# Design review: an antibody Fv against an ArsR-family regulator

The target is an ArsR-family transcriptional regulator from Hyphomicrobiales, possibly a single domain of the full protein.

Target sequence: MSPLESSRQAPADAALLFAALGDTTRLEIVSRLADGRPRSIAQLTEGLALTRQGVAKHLTVLERAGVVASRRVGREHRFAVRPEAIVTARRYLDRVSEQWDDALWRLKSFVEV

Starting Fv: VH: DVQLQESGPSLVKPSQTLSLTCSVTGDPDLAWYLSWIRKFPGNRLEYMGYVFTDDLENYNPSLKSRISITRDTSKNQYYLDLNSVTTEDTATYYCANVWLEYWGQGTLVTVSA VL: DIVLTQSPATLSVTPGNSVSLSCRASQSVYKVLHWYQQKSHESPRLLIKFASTLQSGIPSRFSGSGSGTDFTLSINSVETEDFGMYFCQQSDPNTRTFGGGTKLEIK

Predicted complex (target, then binder):
Amino acid sequence: MSPLESSRQAPADAALLFAALGDTTRLEIVSRLADGRPRSIAQLTEGLALTRQGVAKHLTVLERAGVVASRRVGREHRFAVRPEAIVTARRYLDRVSEQWDDALWRLKSFVEV
Amino acid sequence: DVQLQESGPSLVKPSQTLSLTCSVTGDPDLAWYLSWIRKFPGNRLEYMGYVFTDDLENYNPSLKSRISITRDTSKNQYYLDLNSVTTEDTATYYCANVWLEYWGQGTLVTVSA
Amino acid sequence: DIVLTQSPATLSVTPGNSVSLSCRASQSVYKVLHWYQQKSHESPRLLIKFASTLQSGIPSRFSGSGSGTDFTLSINSVETEDFGMYFCQQSDPNTRTFGGGTKLEIK
């Protein structure tokens, strides 16, 4: 059961996800993909101080981390954000924010006498 | 800026396969990940699943043994096959992008002897 | 599976009054909860995403709040065009489910 699930469609682990996003260029690439539209390497390279080969290298890191997926369309590969990556990131940030709110509420209650 | 249109039979007999087509016109990049949703009599909505590539699909676990969502990128068409239908599969079927922002008009499929 | 329970099932309101619709999840969905409107003979329309973010093109009289298990859709000063069905929907990495809906009708 678990090996089959882990070999297909496994969502990105939050640690791997955020590690892959820990780079200024990869954050910019993901930002360009955030609207859900697929884009080619050429499109993602426009306005970056990198070659297409350099951008392709970053996309490989993002794909291995489960942040993006690629599909061949005609002669080019196009990349899009994986829906599961968006959900994983949002759930983690919401959970931490919720825990922080609880801690602040307890602190507020303790200080206000 | 994207148009989604479901088509297929309106009547299917029990034990047969329900097969529907979603045609994408306009900007196909807005429906890069394509989902199917159905609405039963009584206004209950059920998310059925989506497809991205041959290796990347996500199906509702309750339908996993009977459902297939496939695509033909050369025609900008996506397909739903639901095997072994019963009268409980009578519903209005919608295609939509994975973010559920753009929806087709829906097509009513009745499963009846 | 995560069950979303919407209440009330039907809500009658006079245009101009304000209403609140409830959606409760069987377990925390954090803020990954969305609201849809469906009028008769139309497809569902996204209103609110991620609990509180208003979708582009949706009137500001609609708002959403909540996190975890309890969520609210508010309509300030209901207009005649607002009558119809309202659904909440959650997304987690493995599943997407809808609530049973609330019918908003004229009083």

The site spanned the G36–P38 loop, the strands carrying A69–V73 and R78–V81, the connecting residue R82, and a helical face running from P83 to E98. It was rich in arginine, with nonpolar patches at P38, V73, P83, I86 and V87. In the starting design, VH covered the loop and strands while VL lay along the helix.

Nothing was assayed, and every structure and effect on binding described here is a computed prediction. Numbering is sequential along each chain. Binder residues are marked VH or VL, and unmarked residues belong to the target. Each round was made from, and compared with, the best design up to that point, called the working design.

Round 1. If tested, VH D29Y should come out behind the starting design. The aspartate, in CDR-H1, had rested against P38 and formed a salt bridge with R78. Tyrosine removed the charge and added a bulky ring, and the variant could not be placed reliably on the target. With R37 also nearby, this corner probably suited a small acidic side chain. The replacement was dropped.

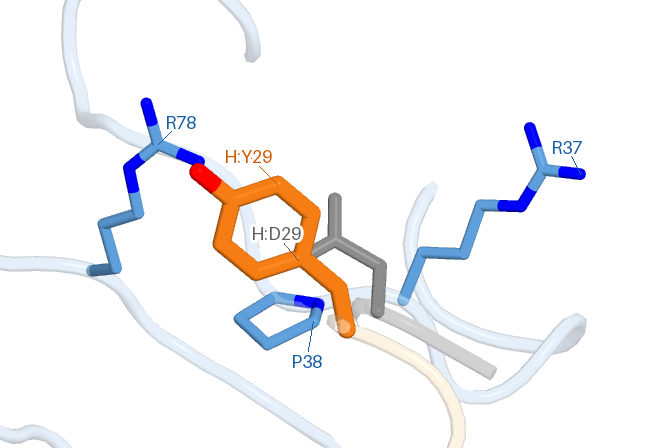
VH D29Y near R37, P38 and R78, with the old side chain in gray, the new one in orange and target residues in blue. These views use one predicted model apiece and draw its polar contacts as dashes; the text goes by what most predictions agree on, which may be fewer bonds.

Round 2. Predicted binding after VH D27N/L56S/W99M was weaker. VH D27 had been paired with R37, VH L56 had touched Q9, and VH W99 in CDR-H3 had covered P83 and I86. The replacements respectively removed a charge, shortened a nonpolar side chain and exchanged a broad ring for a flexible chain. No dependable pose emerged. Any of these losses could have mattered, and none of the replacements was kept.

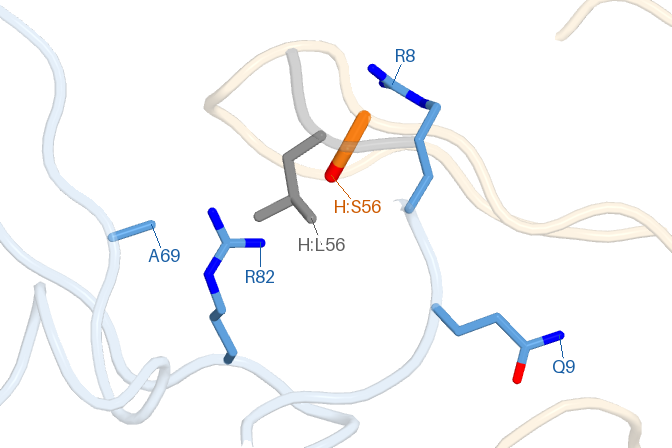
VH L56S with target residues R8, Q9, A69 and R82.

Round 3. For VH D55T, predicted binding to the target held about steady. The aspartate, in CDR-H2, had no lasting contact with the target, so a small neutral substitute plausibly gave up little. The variant's pose was uncertain, however, which left that reading tentative. The working design kept the aspartate.

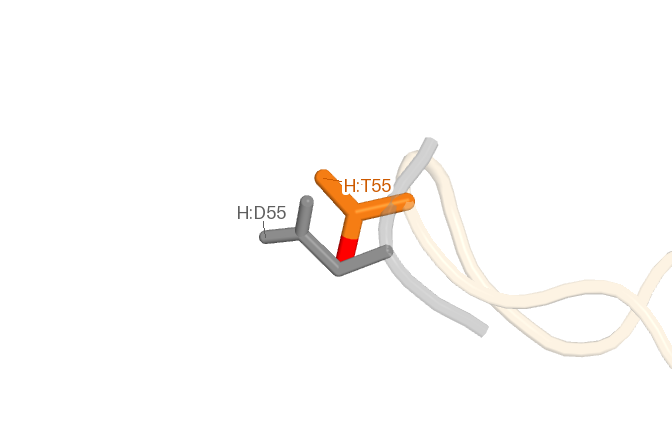
VH D55T, with no target residue near enough to be drawn.

Round 4. The VH W32Y variant was predicted to bind the target worse. This CDR-H1 tryptophan had lain against P38, R71, V73 and R78, bridging the loop and the strands. An indole offers a wide face to nonpolar residues and arginine side chains alike, and the smaller tyrosine ring may have been unable to span them. The variant's position on the target was unresolved, and the tryptophan stayed.

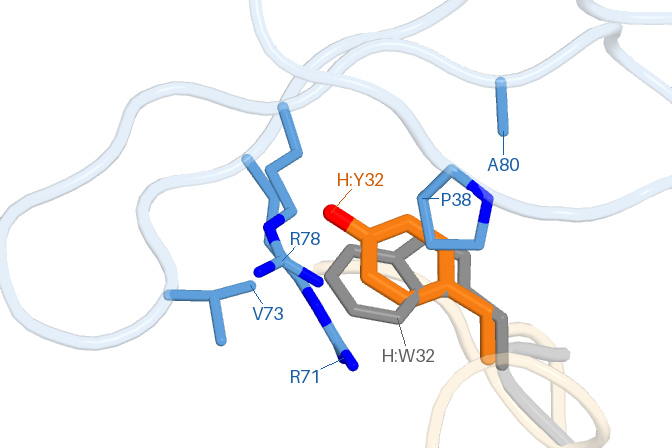
VH W32Y among P38, R71, V73, R78 and A80.

Round 5. In the VH D27G/E57P variant, the modelled association with the target was weaker than in the working design. Glycine could not supply the salt bridge from VH D27 to R37. VH E57 had formed a hydrogen bond to Q9 through its backbone, and proline both restricts the backbone and lacks an amide hydrogen. No reliable pose was available to help separate these effects. Both rounds that had removed the charge of VH D27 fared worse, though always with other replacements present. The pair was discarded.

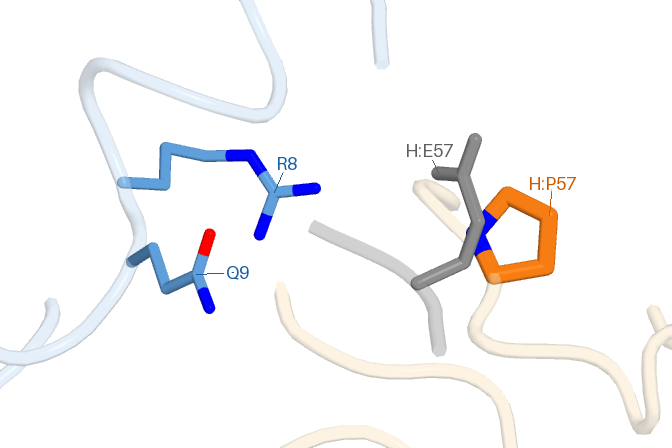
VH E57P beside R8 and Q9.

Round 6. VL K31Y amounted to a predicted setback. The CDR-L1 lysine had sat against D94 on the helix and formed a hydrogen bond to it through its backbone. Tyrosine could in principle keep that bond, so the cost more likely came from putting a rigid, neutral ring where a flexible cation had neighboured an acid. The variant gave no trustworthy pose to check this against, and the lysine was retained.

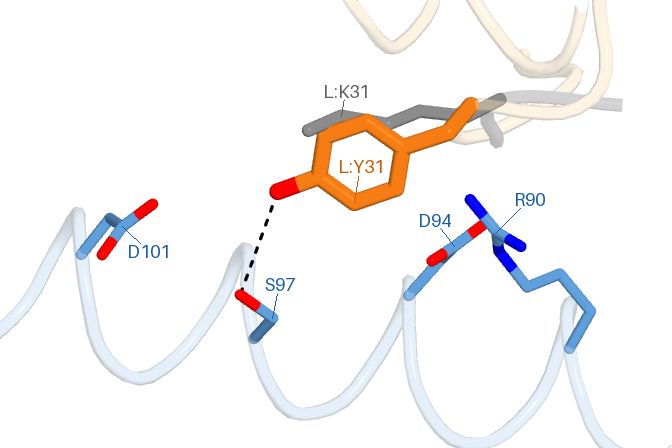
VL K31Y near R90, D94, S97 and D101.

Round 7. If tested, VH F52V should come out far ahead of the working design. The CDR-H2 phenylalanine had pressed against A69 and S70 while its backbone formed a hydrogen bond to R71. Valine kept that bond and contacted R82 instead. Elsewhere, VH W32 gained a backbone hydrogen bond to R71, and VH D29 switched its salt bridge from R78 to R37. The ring may have been holding VH away from the strand, whereas a compact, β-branched side chain let the backbone settle closer. This variant became the working design.

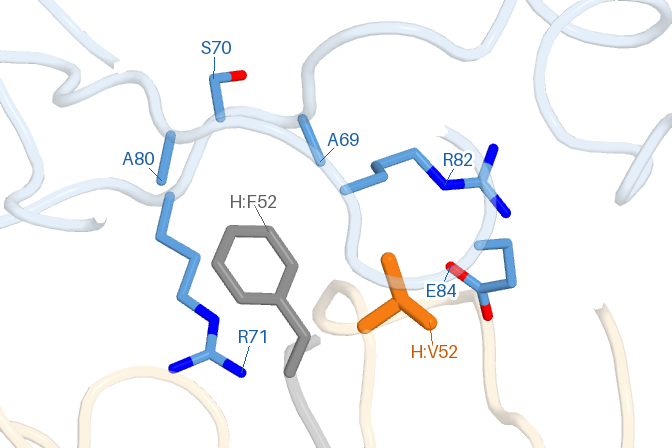
VH F52V with A69, S70, R71, A80, R82 and E84.

Round 8. Predicted binding after VH L30I/T53N/D54E was stronger. VH T53 had only grazed A69 and S70, whereas the asparagine formed a hydrogen bond to the backbone of S70. VH I30 brushed R37 much as the leucine had, and neither acid at VH position 54 made a steady contact at this stage. An amide is well suited to the exposed backbone of a strand, which made the new bond a plausible source of the gain, although this round did not isolate it. All three replacements were carried forward.

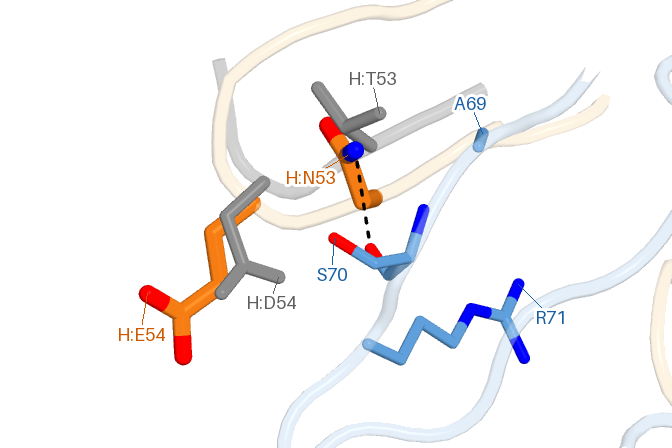
VH T53N/D54E beside A69, S70 and R71.

Round 9. For VH D27E/Y33V with VL Y30E, predicted binding was far lower. VH D27 had been paired with R37, and glutamate kept the charge at a longer reach. VH Y33 had covered A80 and P83 and formed hydrogen bonds to the backbone of A80 and V81, which the short, nonpolar valine side chain could not do. VL Y30 had lain along R91, D94 and R95, so its replacement introduced an acid near D94 as well as near the arginines. The complex could not be modelled with confidence. Losing VH Y33 was a reasonable suspect, but the blame could not be divided, and the set was dropped.

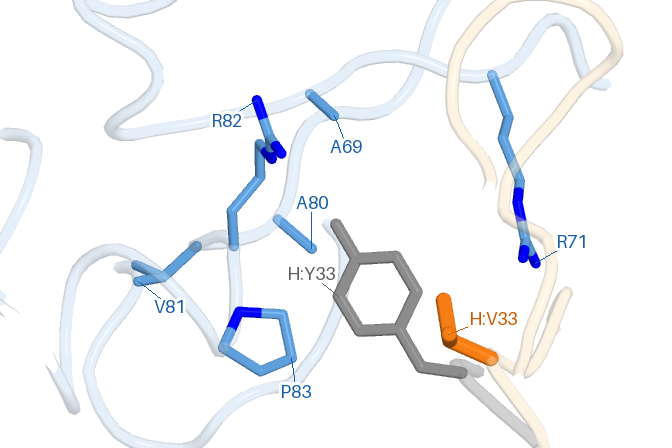
VH Y33V with A69, R71, A80, V81, R82 and P83, the variant overlaid on the earlier design's pose.

Round 10. The VH D55R variant was predicted to bind the target less well. Neither side chain held a steady target contact, but the surrounding interface shifted. The backbone hydrogen bonds from VH V51 and VH V52 to R71 disappeared, as did the bond from VH N53 to S70. VH D29 gained a salt bridge with R78, and VH E57 gained one with R82 while coming close to the like-charged E84. In this background, the charge reversal seemed to unseat CDR-H2 from the strand, and the new salt bridges apparently did not compensate. It was not kept.

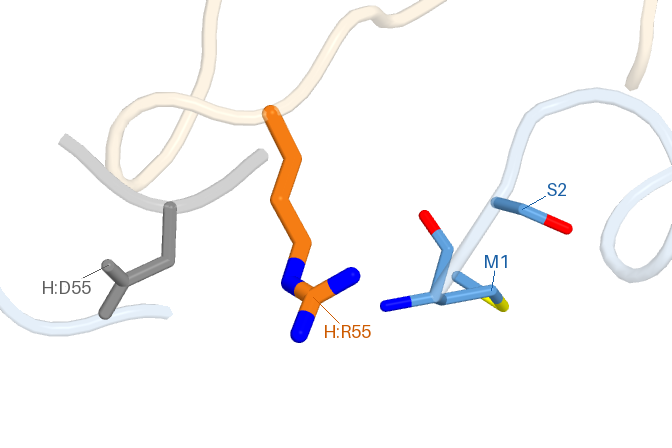
VH D55R with M1 and S2, the previous binder overlaid on the new pose.

Round 11. In the VL Y30G variant, the modelled association with the target was stronger than in the working design. The tyrosine had lain against R91, D94 and R95, while glycine made only glancing contact with D94 and E98. The contacts alone did not explain the gain. Removing the ring, or freeing the backbone, may have helped CDR-L1 fit the helix without adding a charge as the glutamate in round 9 had. The glycine joined the working design.

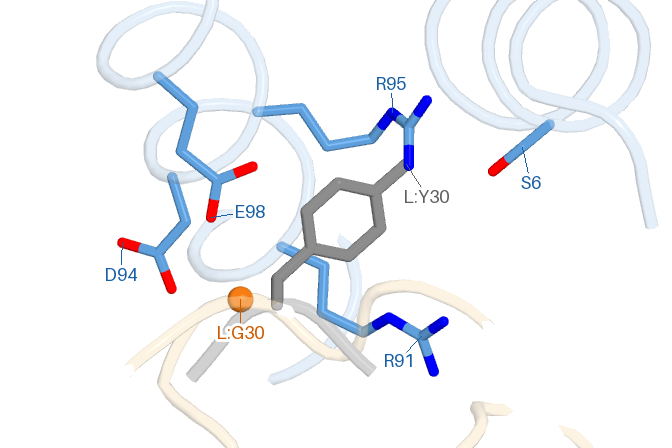
VL Y30G near S6, R91, D94, R95 and E98.

Round 12. VH D29Q proved a large predicted setback. In the working design, the aspartate touched P38 and was again paired with R78. Glutamine remained polar but was longer and uncharged, and no convincing pose was found. Together with the tyrosine in round 1, this suggested that the position needed a negative charge, a short side chain or both, and that hydrogen-bonding ability alone was insufficient. The aspartate stayed.

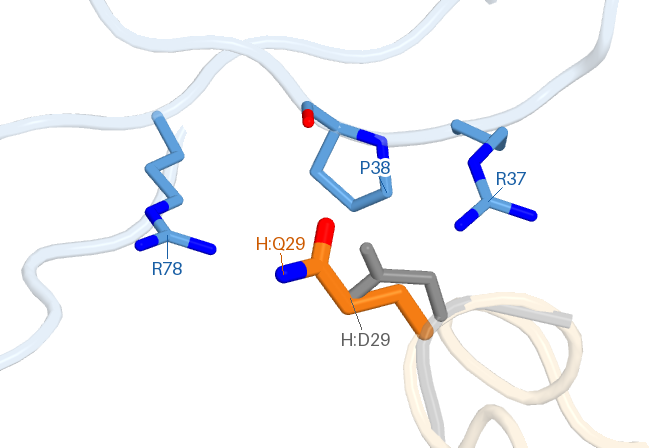
VH D29Q near R37, P38 and R78.

Round 13. If tested, VH Y33W should come out roughly level with the working design. The tyrosine had covered A80 and P83 and formed a hydrogen bond to the backbone of A80. Tryptophan covered the same residues, extended to A69 and R71, and bonded to the backbone of V81 instead. Either ring could apparently do the job, since each combines a flat surface with a hydrogen-bond donor, unlike the valine in round 9. The extra surface brought no clear benefit, so tyrosine was retained.

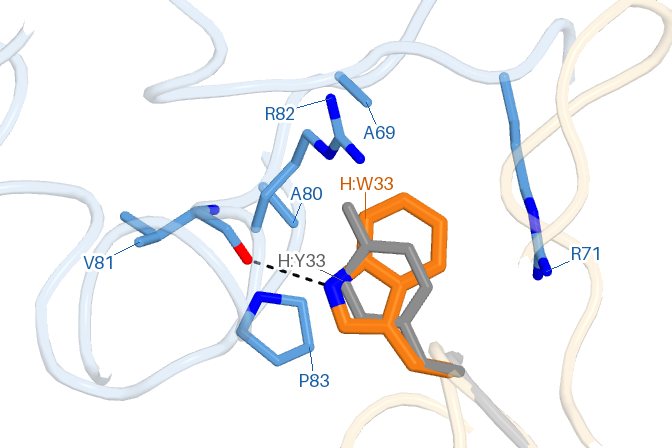
VH Y33W with A69, R71, A80, V81, R82 and P83.

Round 14. Predicted binding after VH L100F with VL D92T was stronger. VH position 100, in CDR-H3, made no steady target contact with either side chain. VL position 92, in CDR-L3, only skimmed V87 and R91 before and after. The contacts therefore offered no explanation. Phenylalanine might have supported the loop carrying VH W99, or threonine might have been easier to accommodate beside V87 than a charge, but neither was tried alone. Both were carried forward.

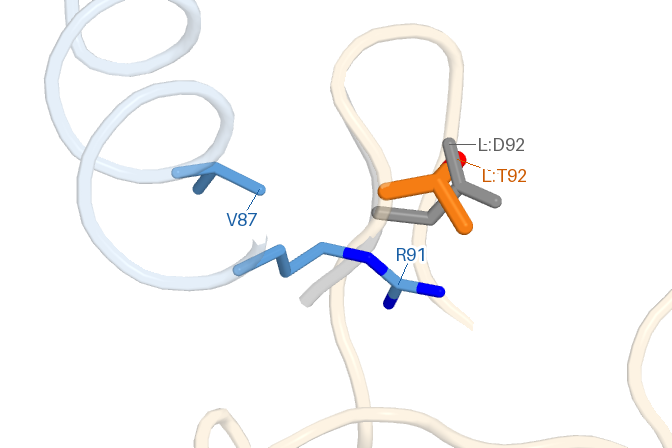
VL D92T beside V87 and R91.

Round 15. For VH N53M, predicted binding to the target was far lower. The asparagine's hydrogen bond to the backbone of S70 gave way to methionine contacts with A69, S70 and R71. VH W32 and VH V51 lost their backbone bonds to R71, and VH Y33 lost its bond to A80, although VH D29 gained a salt bridge with R78. The longer, nonpolar side chain probably disturbed the alignment of VH along the strand. This single replacement supported the value of the asparagine from round 8, which was kept.

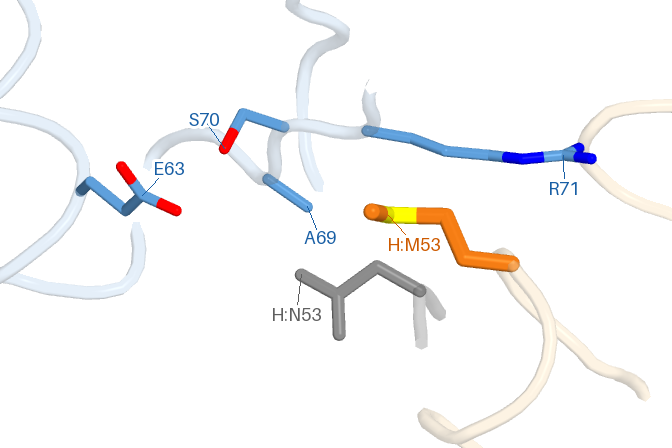
VH N53M with E63, A69, S70 and R71.

Round 16. The VH D55R variant, now made in a background containing VH L100F and VL Y30G/D92T, was predicted to bind about as well as the working design. The aspartate had no steady contact, and the arginine just grazed R8. VL S67 lost a hydrogen bond to E98, but the strand bonds lost in round 10 survived. The cost of arginine thus seemed to depend on the rest of the design, and in neither setting did it help. It was not adopted.

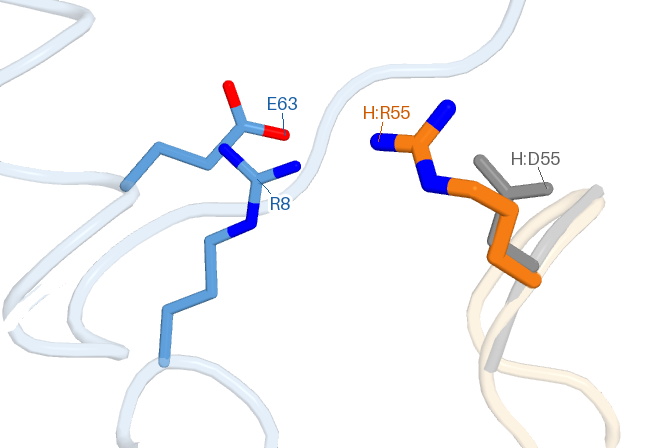
VH D55R near R8 and E63.

The best design was the one from round 14, carrying VH L30I/F52V/T53N/D54E/L100F and VL Y30G/D92T. It was predicted to bind far better than the starting Fv, with a confidently modelled interface.

Final Fv: VH: DVQLQESGPSLVKPSQTLSLTCSVTGDPDIAWYLSWIRKFPGNRLEYMGYVVNEDLENYNPSLKSRISITRDTSKNQYYLDLNSVTTEDTATYYCANVWFEYWGQGTLVTVSA VL: DIVLTQSPATLSVTPGNSVSLSCRASQSVGKVLHWYQQKSHESPRLLIKFASTLQSGIPSRFSGSGSGTDFTLSINSVETEDFGMYFCQQSTPNTRTFGGGTKLEIK

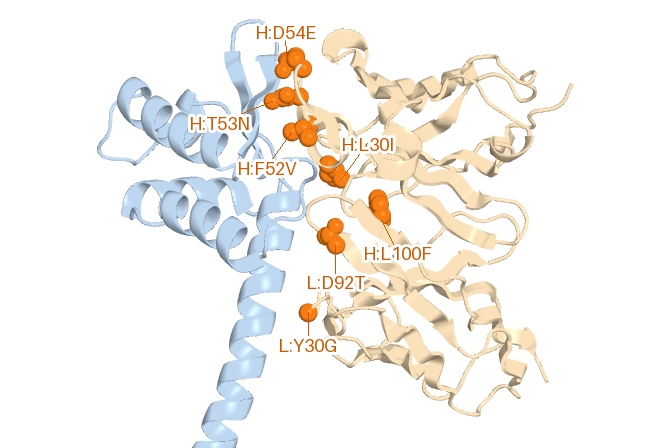
The final complex, with the target in pale blue, the binder in pale orange and side chains that differ from the start as orange spheres.

The predictions favored a binder that lay close along the target's S70–R72 strand. In the final model, the backbones of VH W32, VH V51 and VH V52 formed hydrogen bonds to R71, while VH N53 and VH E54 bonded to the backbone of S70 and R72. That arrangement was best served by a compact valine at VH 52 and a small amide at VH 53. Beside it, the predictions favored aspartate at VH 29 facing R37 and R78, tryptophan at VH 32, and tyrosine or tryptophan at VH 33. VH D27 against R37 and VH W99 over P83 and I86 also looked worth preserving, though neither was changed alone.

Along the helix, the favored design had lysine at VL 31 beside D94 and glycine at VL 30. VL V32 and VL F50 met R90, VL P93 met V87 and T88, and VH Y50 and VH N58 formed hydrogen bonds to E84, though none of these was varied. The predictions argued against neutral replacements at VH 29, a smaller ring at VH 32, phenylalanine at VH 52, methionine at VH 53 and tyrosine at VL 30 or 31, and they showed no benefit from altering VH 55. Overall, they favored close backbone hydrogen bonding and well-placed charges over added side-chain bulk.